# Designing a minibinder against phosphocarrier protein HPr

Target, HPr from Eubacteriales: MYTKKAKVVNPLGIHGRAASVFTHTASQFSSHVFVERADDSMKKANAKSVVFVLALCLAQNDEIILSADGPDEKEAVEALIECLKTLDQAE

Starting binder, 64 residues: SNNKKSGLSAEELLKIAKKEFKEAIKKGGKHKQIKKIAKKIIDQASEEQLEKFDKKFSEFLLKL

A model of the two together, with the target as the first chain:
Amino acid sequence: MYTKKAKVVNPLGIHGRAASVFTHTASQFSSHVFVERADDSMKKANAKSVVFVLALCLAQNDEIILSADGPDEKEAVEALIECLKTLDQAE
Amino acid sequence: SNNKKSGLSAEELLKIAKKEFKEAIKKGGKHKQIKKIAKKIIDQASEEQLEKFDKKFSEFLLKL
């Protein structure tokens, strides 16, 4: 398992298209990929599911914990960290 | 009571979710409204229905 802390920098948070882009990125990898709010670790969500990601209600400046377990676990987490940095640049 | 599963199909849940999401976006994309839509789907759909729902809803979101 590979785990990293990250921050949502997108002004609109992880909603709508951003949630779809995030989950699509996670889906590129074979590992099990998870996301959770740093302030509510009891709700670890499947990062490949847009519905579970939307249910986390991730807003700008929210801190999250990304984790993955599998053969490409490091690559998956690092790709999601980069994804988070670029979501607001697509404007 | 109001949050009990209603036995709706995946297609019915998808129709409702798309409609409610579009309304939420018109009102400024309120975080609470979007969370409520997502939680309703999680509470009412089976794991198999969620997998199908996720794919179609994700495609819908990309087109907005």

The site centres on a hydrophobic helical patch, HPr Val50, Val51, Phe52, Leu54 and Ala55, which faces the binder's second and third helices. Beside it lie the loop carrying HPr His15 and Gly16 and the helix carrying HPr Arg17 and Ser20. Target residues, singly or in series, are introduced by "HPr"; all others belong to the binder. Every structure and binding effect here is computed, not measured.

## Variant 1

Q: His31 (helix 2) touches HPr His15 and Cys57. In helix 3, Leu50 meets HPr Phe52 and Ser58 hydrogen-bonds to HPr Ser20. Does H31Y+L50Y+S58G impair binding?

A: Yes, predicted binding is severely impaired, and no reliable complex emerges. Bulky tyrosines or a helix-loosening glycine could be responsible. The starting design remains the current lead.

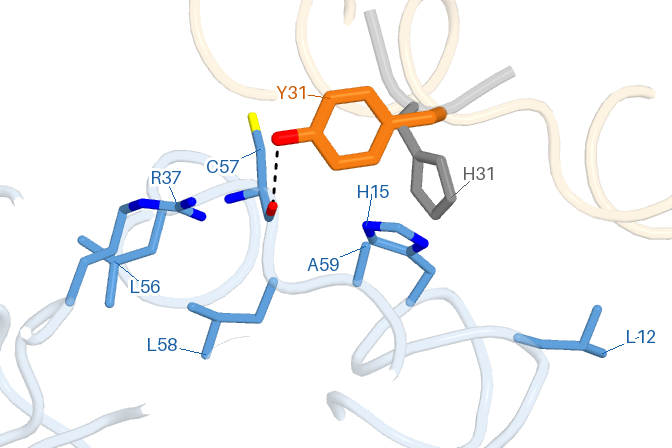
H31Y near HPr Leu12, His15 and Cys57, with the old side chain gray, the new one orange and target residues blue. In every panel, a dashed line is a polar contact in that particular model; the discussion ignores those that don't recur across predictions.

## Variant 2

Q: In helix 3, Leu50 rests against HPr Phe52, and Leu62 against HPr Ser20 and Val21. L50V+L62F: keep or toss?

A: Toss; predicted binding worsens. Phe62 adds contact with HPr Arg17, but the shorter Val50 hardly reaches HPr Phe52, probably weakening hydrophobic packing.

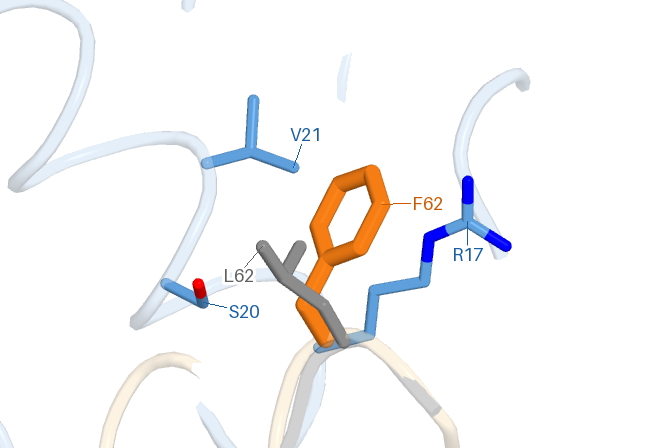
L62F beside HPr Arg17, Ser20 and Val21.

## Variant 3

Q: Ala38 (helix 2) nestles among HPr Val51, Leu54 and Ala55, while Leu62 touches HPr Ser20 and Val21. After A38L+L62F, does the design bind more or less avidly?

A: Less avidly, by prediction. Phe62's backbone hydrogen-bonds to HPr Arg17, but Leu38 loses HPr Ala55 and Ile34 loses its packing. Leucine may wedge helix 2 away.

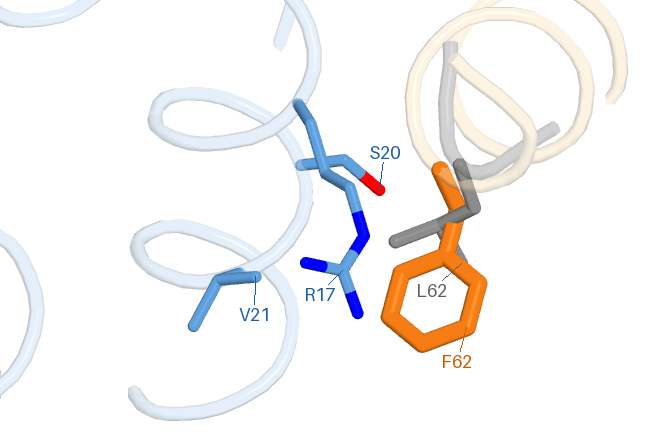
L62F with HPr Arg17, Ser20 and Val21.

## Variant 4

Q: Phe21 (helix 1) touches HPr Gly16, and Lys35 (helix 2) lies against HPr Ala55 and Cys57. Does F21Y+K35A impair binding?

A: No, predicted binding improves, making this the current lead. Tyr21 hydrogen-bonds to the HPr Gly16 backbone, Ala35 retains both contacts, and Lys39 now reaches HPr Ala55. The added hydroxyl, the compact, helix-friendly alanine, or both may help.

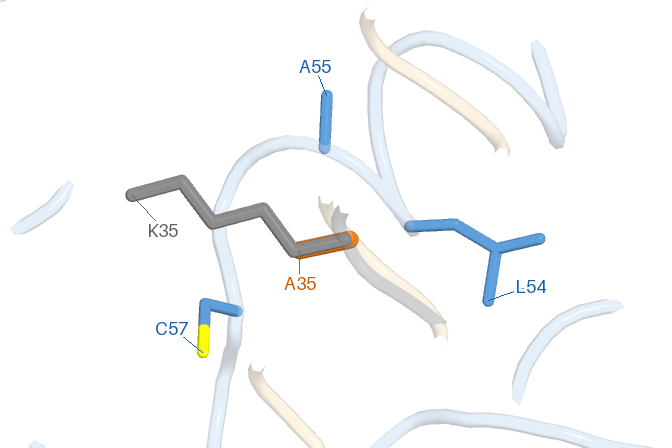
K35A beside HPr Leu54, Ala55 and Cys57.

## Variant 5

Q: In helix 3, Phe57 covers HPr Val50 and Leu54, and Leu61 touches HPr Gly16. F57R+L61I: keep or toss?

A: Toss; predicted binding worsens sharply, with no dependable placement of the binder. Burying arginine's charge against hydrophobic residues is a plausible cause.

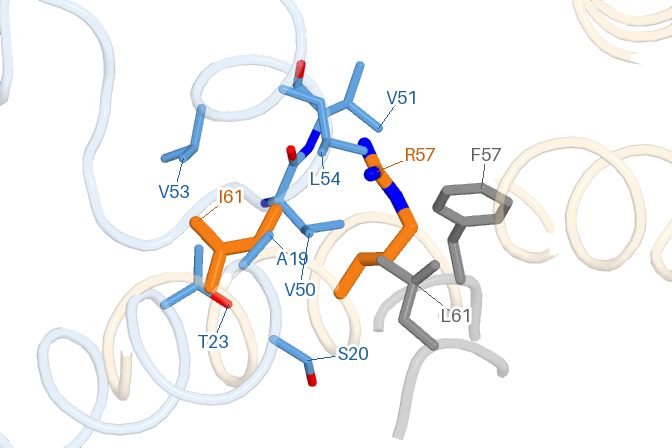
F57R+L61I overlaid on the current lead's pose, near HPr Ser20, Val50 and Leu54.

## Variant 6

Q: Loop residue Gly29 grazes HPr His15, Leu62 now contacts HPr Arg17 and Ser20, and terminal Leu64 has no consistent partner. After G29I+L62K+L64Y, is binding more or less avid?

A: More avid, by prediction, and this becomes the current lead. Ile29 settles against HPr Leu12 and His15, while Lys62 and Tyr64 only brush the target. Leu61 gains a backbone-to-backbone hydrogen bond with HPr Arg17. The new loop packing may contribute, though no substitution is tested alone.

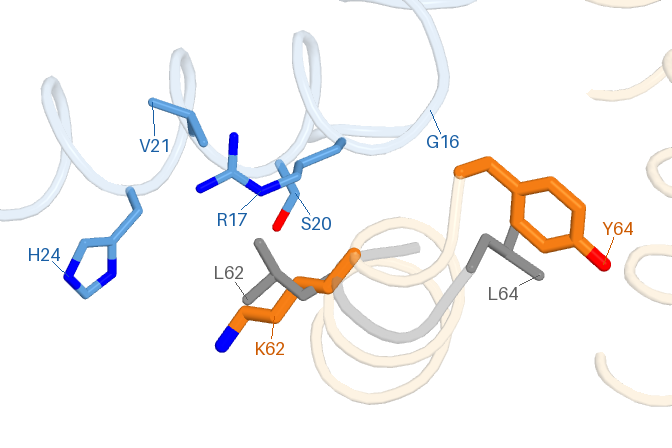
L62K+L64Y near HPr Gly16, Arg17 and Ser20.

## Variant 7

Q: Tyr21 hydrogen-bonds to HPr His15 and Gly16, and Phe57 covers HPr Val50 and Leu54. Does Y21N+F57W impair binding?

A: Yes, severely in the prediction, which finds no trustworthy complex. Asparagine may be too short for tyrosine's hydrogen bonds, and tryptophan too large for phenylalanine's space.

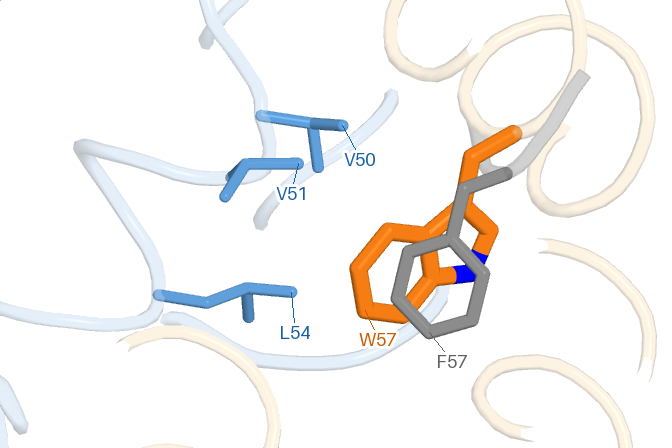
F57W beside HPr Val50, Val51 and Leu54.

## Variant 8

Q: Lys32 (helix 2) grazes HPr Cys57. Leu61 contacts HPr Gly16 and Val50 and shares a backbone hydrogen bond with HPr Arg17. K32R+L61F: keep or toss?

A: Toss; computed binding is far worse. Arg32 stays peripheral. Phe61 reaches HPr Leu54 but loses the backbone bond, and Ser58 loses a hydrogen bond to HPr Ser20. The rigid ring may displace helix 3.

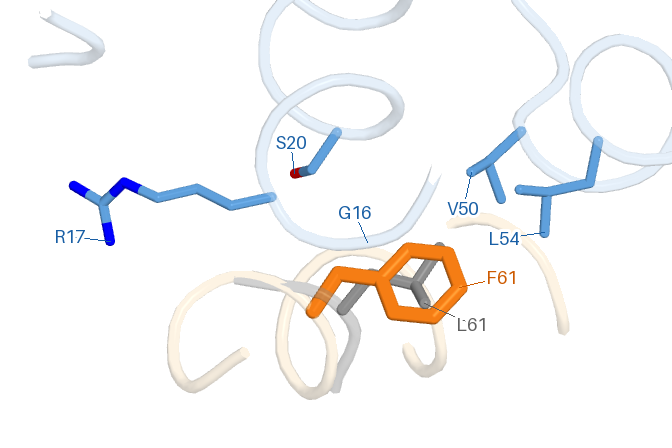
L61F among HPr Gly16, Arg17, Ser20, Val50 and Leu54.

## Variant 9

Q: Ile29 contacts HPr Leu12 and His15, Lys32 skims HPr Cys57, and Ala35 meets HPr Ala55 and Cys57. After I29F+K32L+A35F, is binding more or less avid?

A: Less avid, as modelled. Phe29 loses HPr Leu12, and Leu32 finds no lasting partner. Phe35 keeps its contacts, but Lys39 leaves HPr Ala55. The rings perhaps fit less snugly.

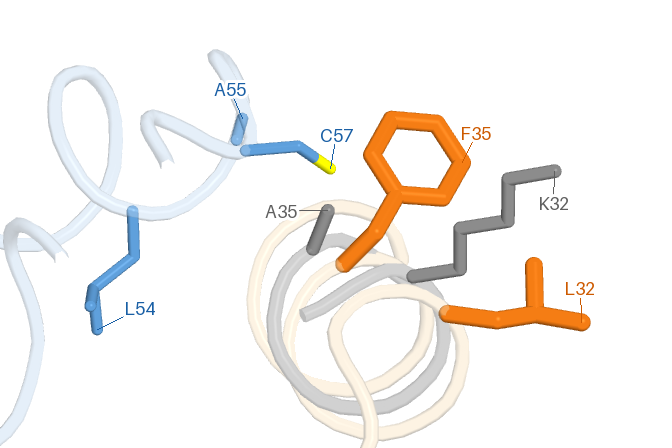
K32L+A35F near HPr Leu54, Ala55 and Cys57.

## Variant 10

Q: Ile41 (helix 2) and Phe53 (helix 3) both press against HPr Val51. Does I41N+F53Y impair binding?

A: Yes, predicted binding falls steeply. Tyr53 still touches HPr Val51, but Asn41 and Leu50 no longer pack there. Added polarity probably disrupts the hydrophobic enclosure around this valine.

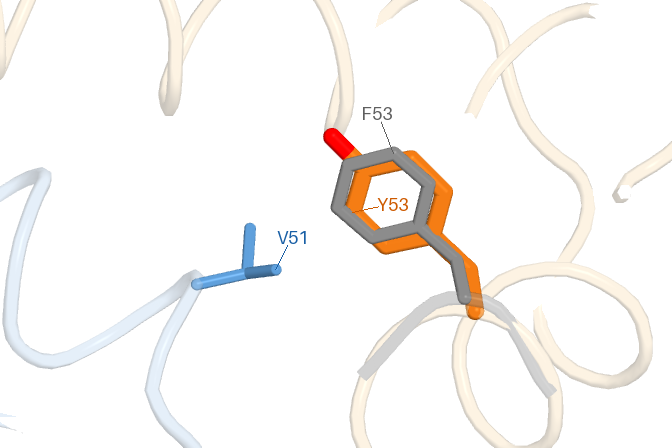
F53Y beside HPr Val51.

## Variant 11

Q: Phe57 covers HPr Val50 and Leu54, while Leu61 engages HPr Gly16, Arg17 and Val50. F57Y+L61I: keep or toss?

A: Toss; predicted binding worsens greatly. Tyr57 gains a hydrogen bond to the HPr Gly16 backbone, but Tyr21 loses its own, and Ile61 and Ser58 lose backbone hydrogen bonds. One new bond apparently cannot repay that disruption.

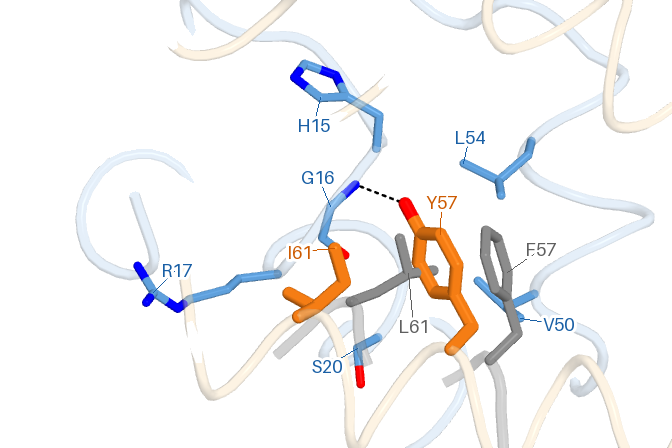
F57Y+L61I near HPr Gly16, Arg17, Val50 and Leu54.

## Variant 12

Q: Ala35 meets HPr Ala55 and Cys57, Ile41 contacts HPr Val51, and Lys62 brushes HPr Arg17 and Ser20. After A35M+I41P+K62P, is binding more or less avid?

A: Far less avid, by prediction, with no credible bound arrangement. Proline lacks the backbone NH that helical hydrogen bonding needs, so both contact helices may be distorted.

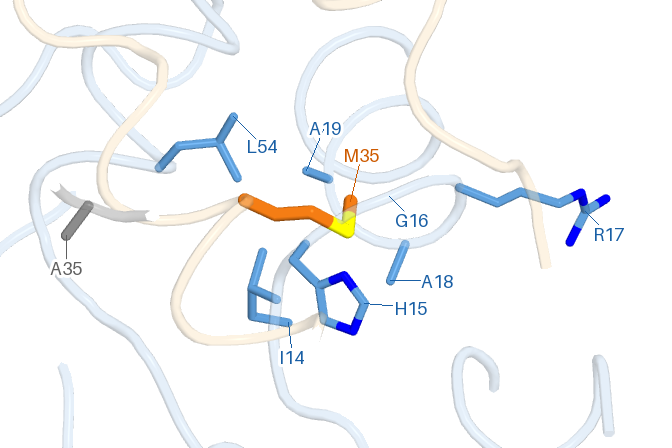
A35M overlaid on the current lead's pose, with HPr His15, Gly16 and Leu54.

## Variant 13

Q: Phe57 covers HPr Val50 and Leu54, Ser58 hydrogen-bonds to HPr Ser20, and Tyr64 grazes HPr Gly16 and Arg17. Does F57I+S58G+Y64F impair binding?

A: Yes, modelled binding is badly impaired, and the binder cannot be placed reliably. Losing both Phe57's ring and Ser58's hydroxyl may unmoor helix 3.

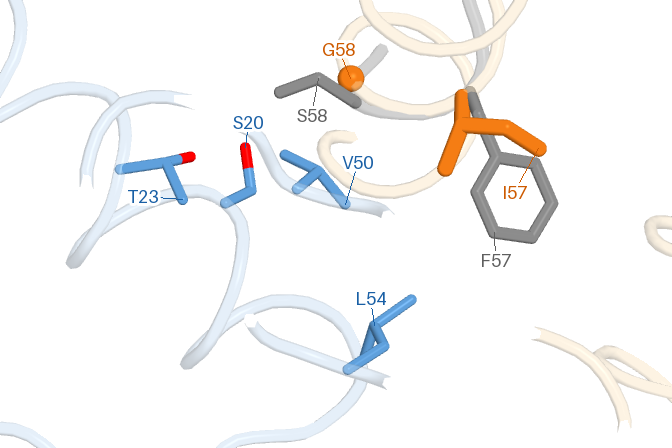
F57I+S58G near HPr Ser20, Thr23, Val50 and Leu54.

## Variant 14

Q: Ala35 meets HPr Ala55 and Cys57, Ala38 touches HPr Val51, Leu54 and Ala55, and Tyr64 skims HPr Gly16 and Arg17. A35M+A38V+Y64F: keep or toss?

A: Toss; predicted binding is much worse. Met35 loses HPr Ala55, Val38 and Ile41 lose HPr Val51, and Phe64 stays marginal. Lys39 approaches the like-charged HPr Lys43. Extra bulk likely shifts helix 2.

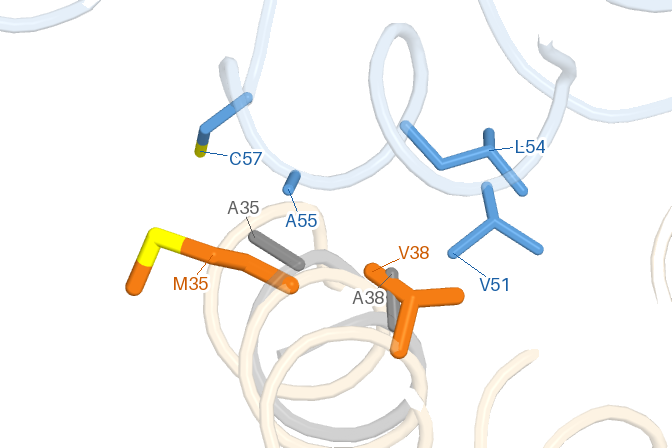
A35M+A38V beside HPr Val51, Leu54, Ala55 and Cys57.

## Variant 15

Q: Ile25 (helix 1) grazes HPr His15, and Leu61 engages HPr Gly16, Arg17 and Val50. After I25L+L61M, is binding more or less avid?

A: Apparently neither; predicted binding is about the same, so the current lead stands. Leu25 remains marginal, while Met61 preserves leucine's contacts and adds HPr Leu54. Flexible methionine probably adapts to the available space.

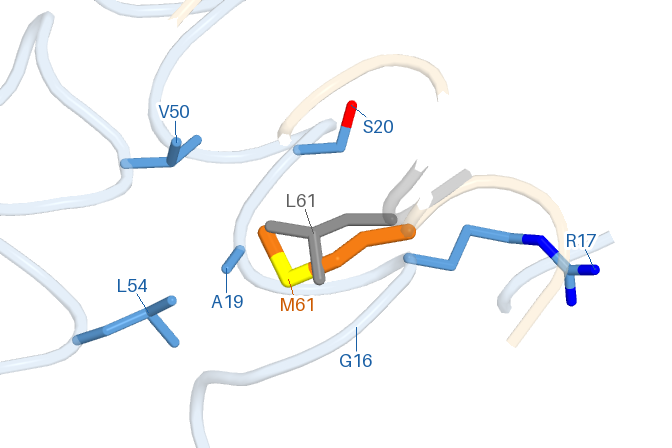
L61M among HPr Gly16, Arg17, Val50 and Leu54.

## Variant 16

Q: Ala35 lies against HPr Ala55 and Cys57, and Leu61 against HPr Gly16 and Val50. Does A35D+L61Y impair binding?

A: Yes, predicted binding drops sharply, leaving no convincing complex. Aspartate may bring charge against a nonpolar surface, and tyrosine may crowd helix 3.

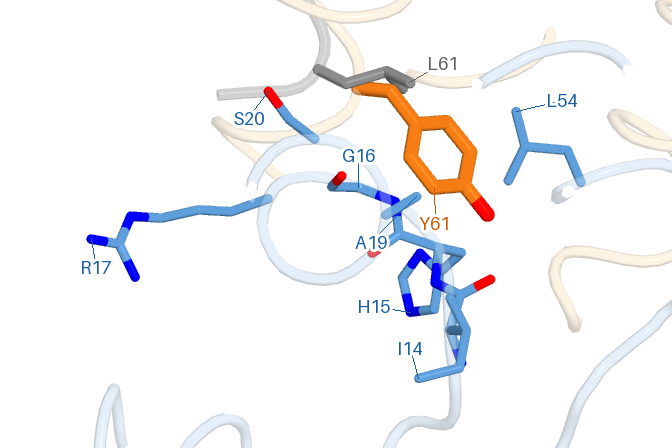
L61Y overlaid on the current lead's pose, near HPr Gly16, Arg17, Ser20 and Leu54.

## The final design and what HPr wants

The best design is variant 6, carrying F21Y+G29I+K35A+L62K+L64Y, with far better predicted binding than the start.

Final sequence: SNNKKSGLSAEELLKIAKKEYKEAIKKGIKHKQIAKIAKKIIDQASEEQLEKFDKKFSEFLKKY

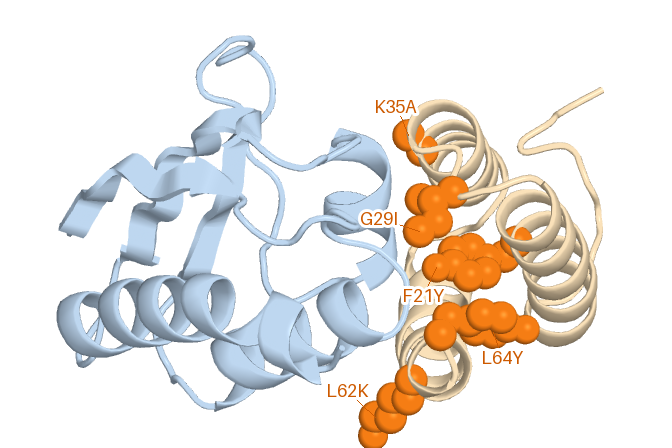
The final complex, with HPr pale blue, the binder pale orange and substituted side chains as orange spheres.

The predictions favor a hydrophobic centre: Ile41, Ile42, Leu50 and Phe53 around HPr Val51, and Phe57 over HPr Val50 and Leu54. They favor small alanines at binder positions 35 and 38, and leucine or methionine at 61. Around this centre, Ile29 covers HPr Leu12 and His15, and hydrogen bonds link Tyr21 to HPr His15 and Gly16, Ser58 to HPr Ser20, and the unvaried Asp54 to HPr Ser49 and the adjoining backbone.

Because substitutions always come in groups here, individual preferences remain inferences. Within that limit, the predictions disfavor added charge or polarity in the centre, bulk at 35 and 38, aromatic or beta-branched residues at 61, and glycine or proline within the contact helices.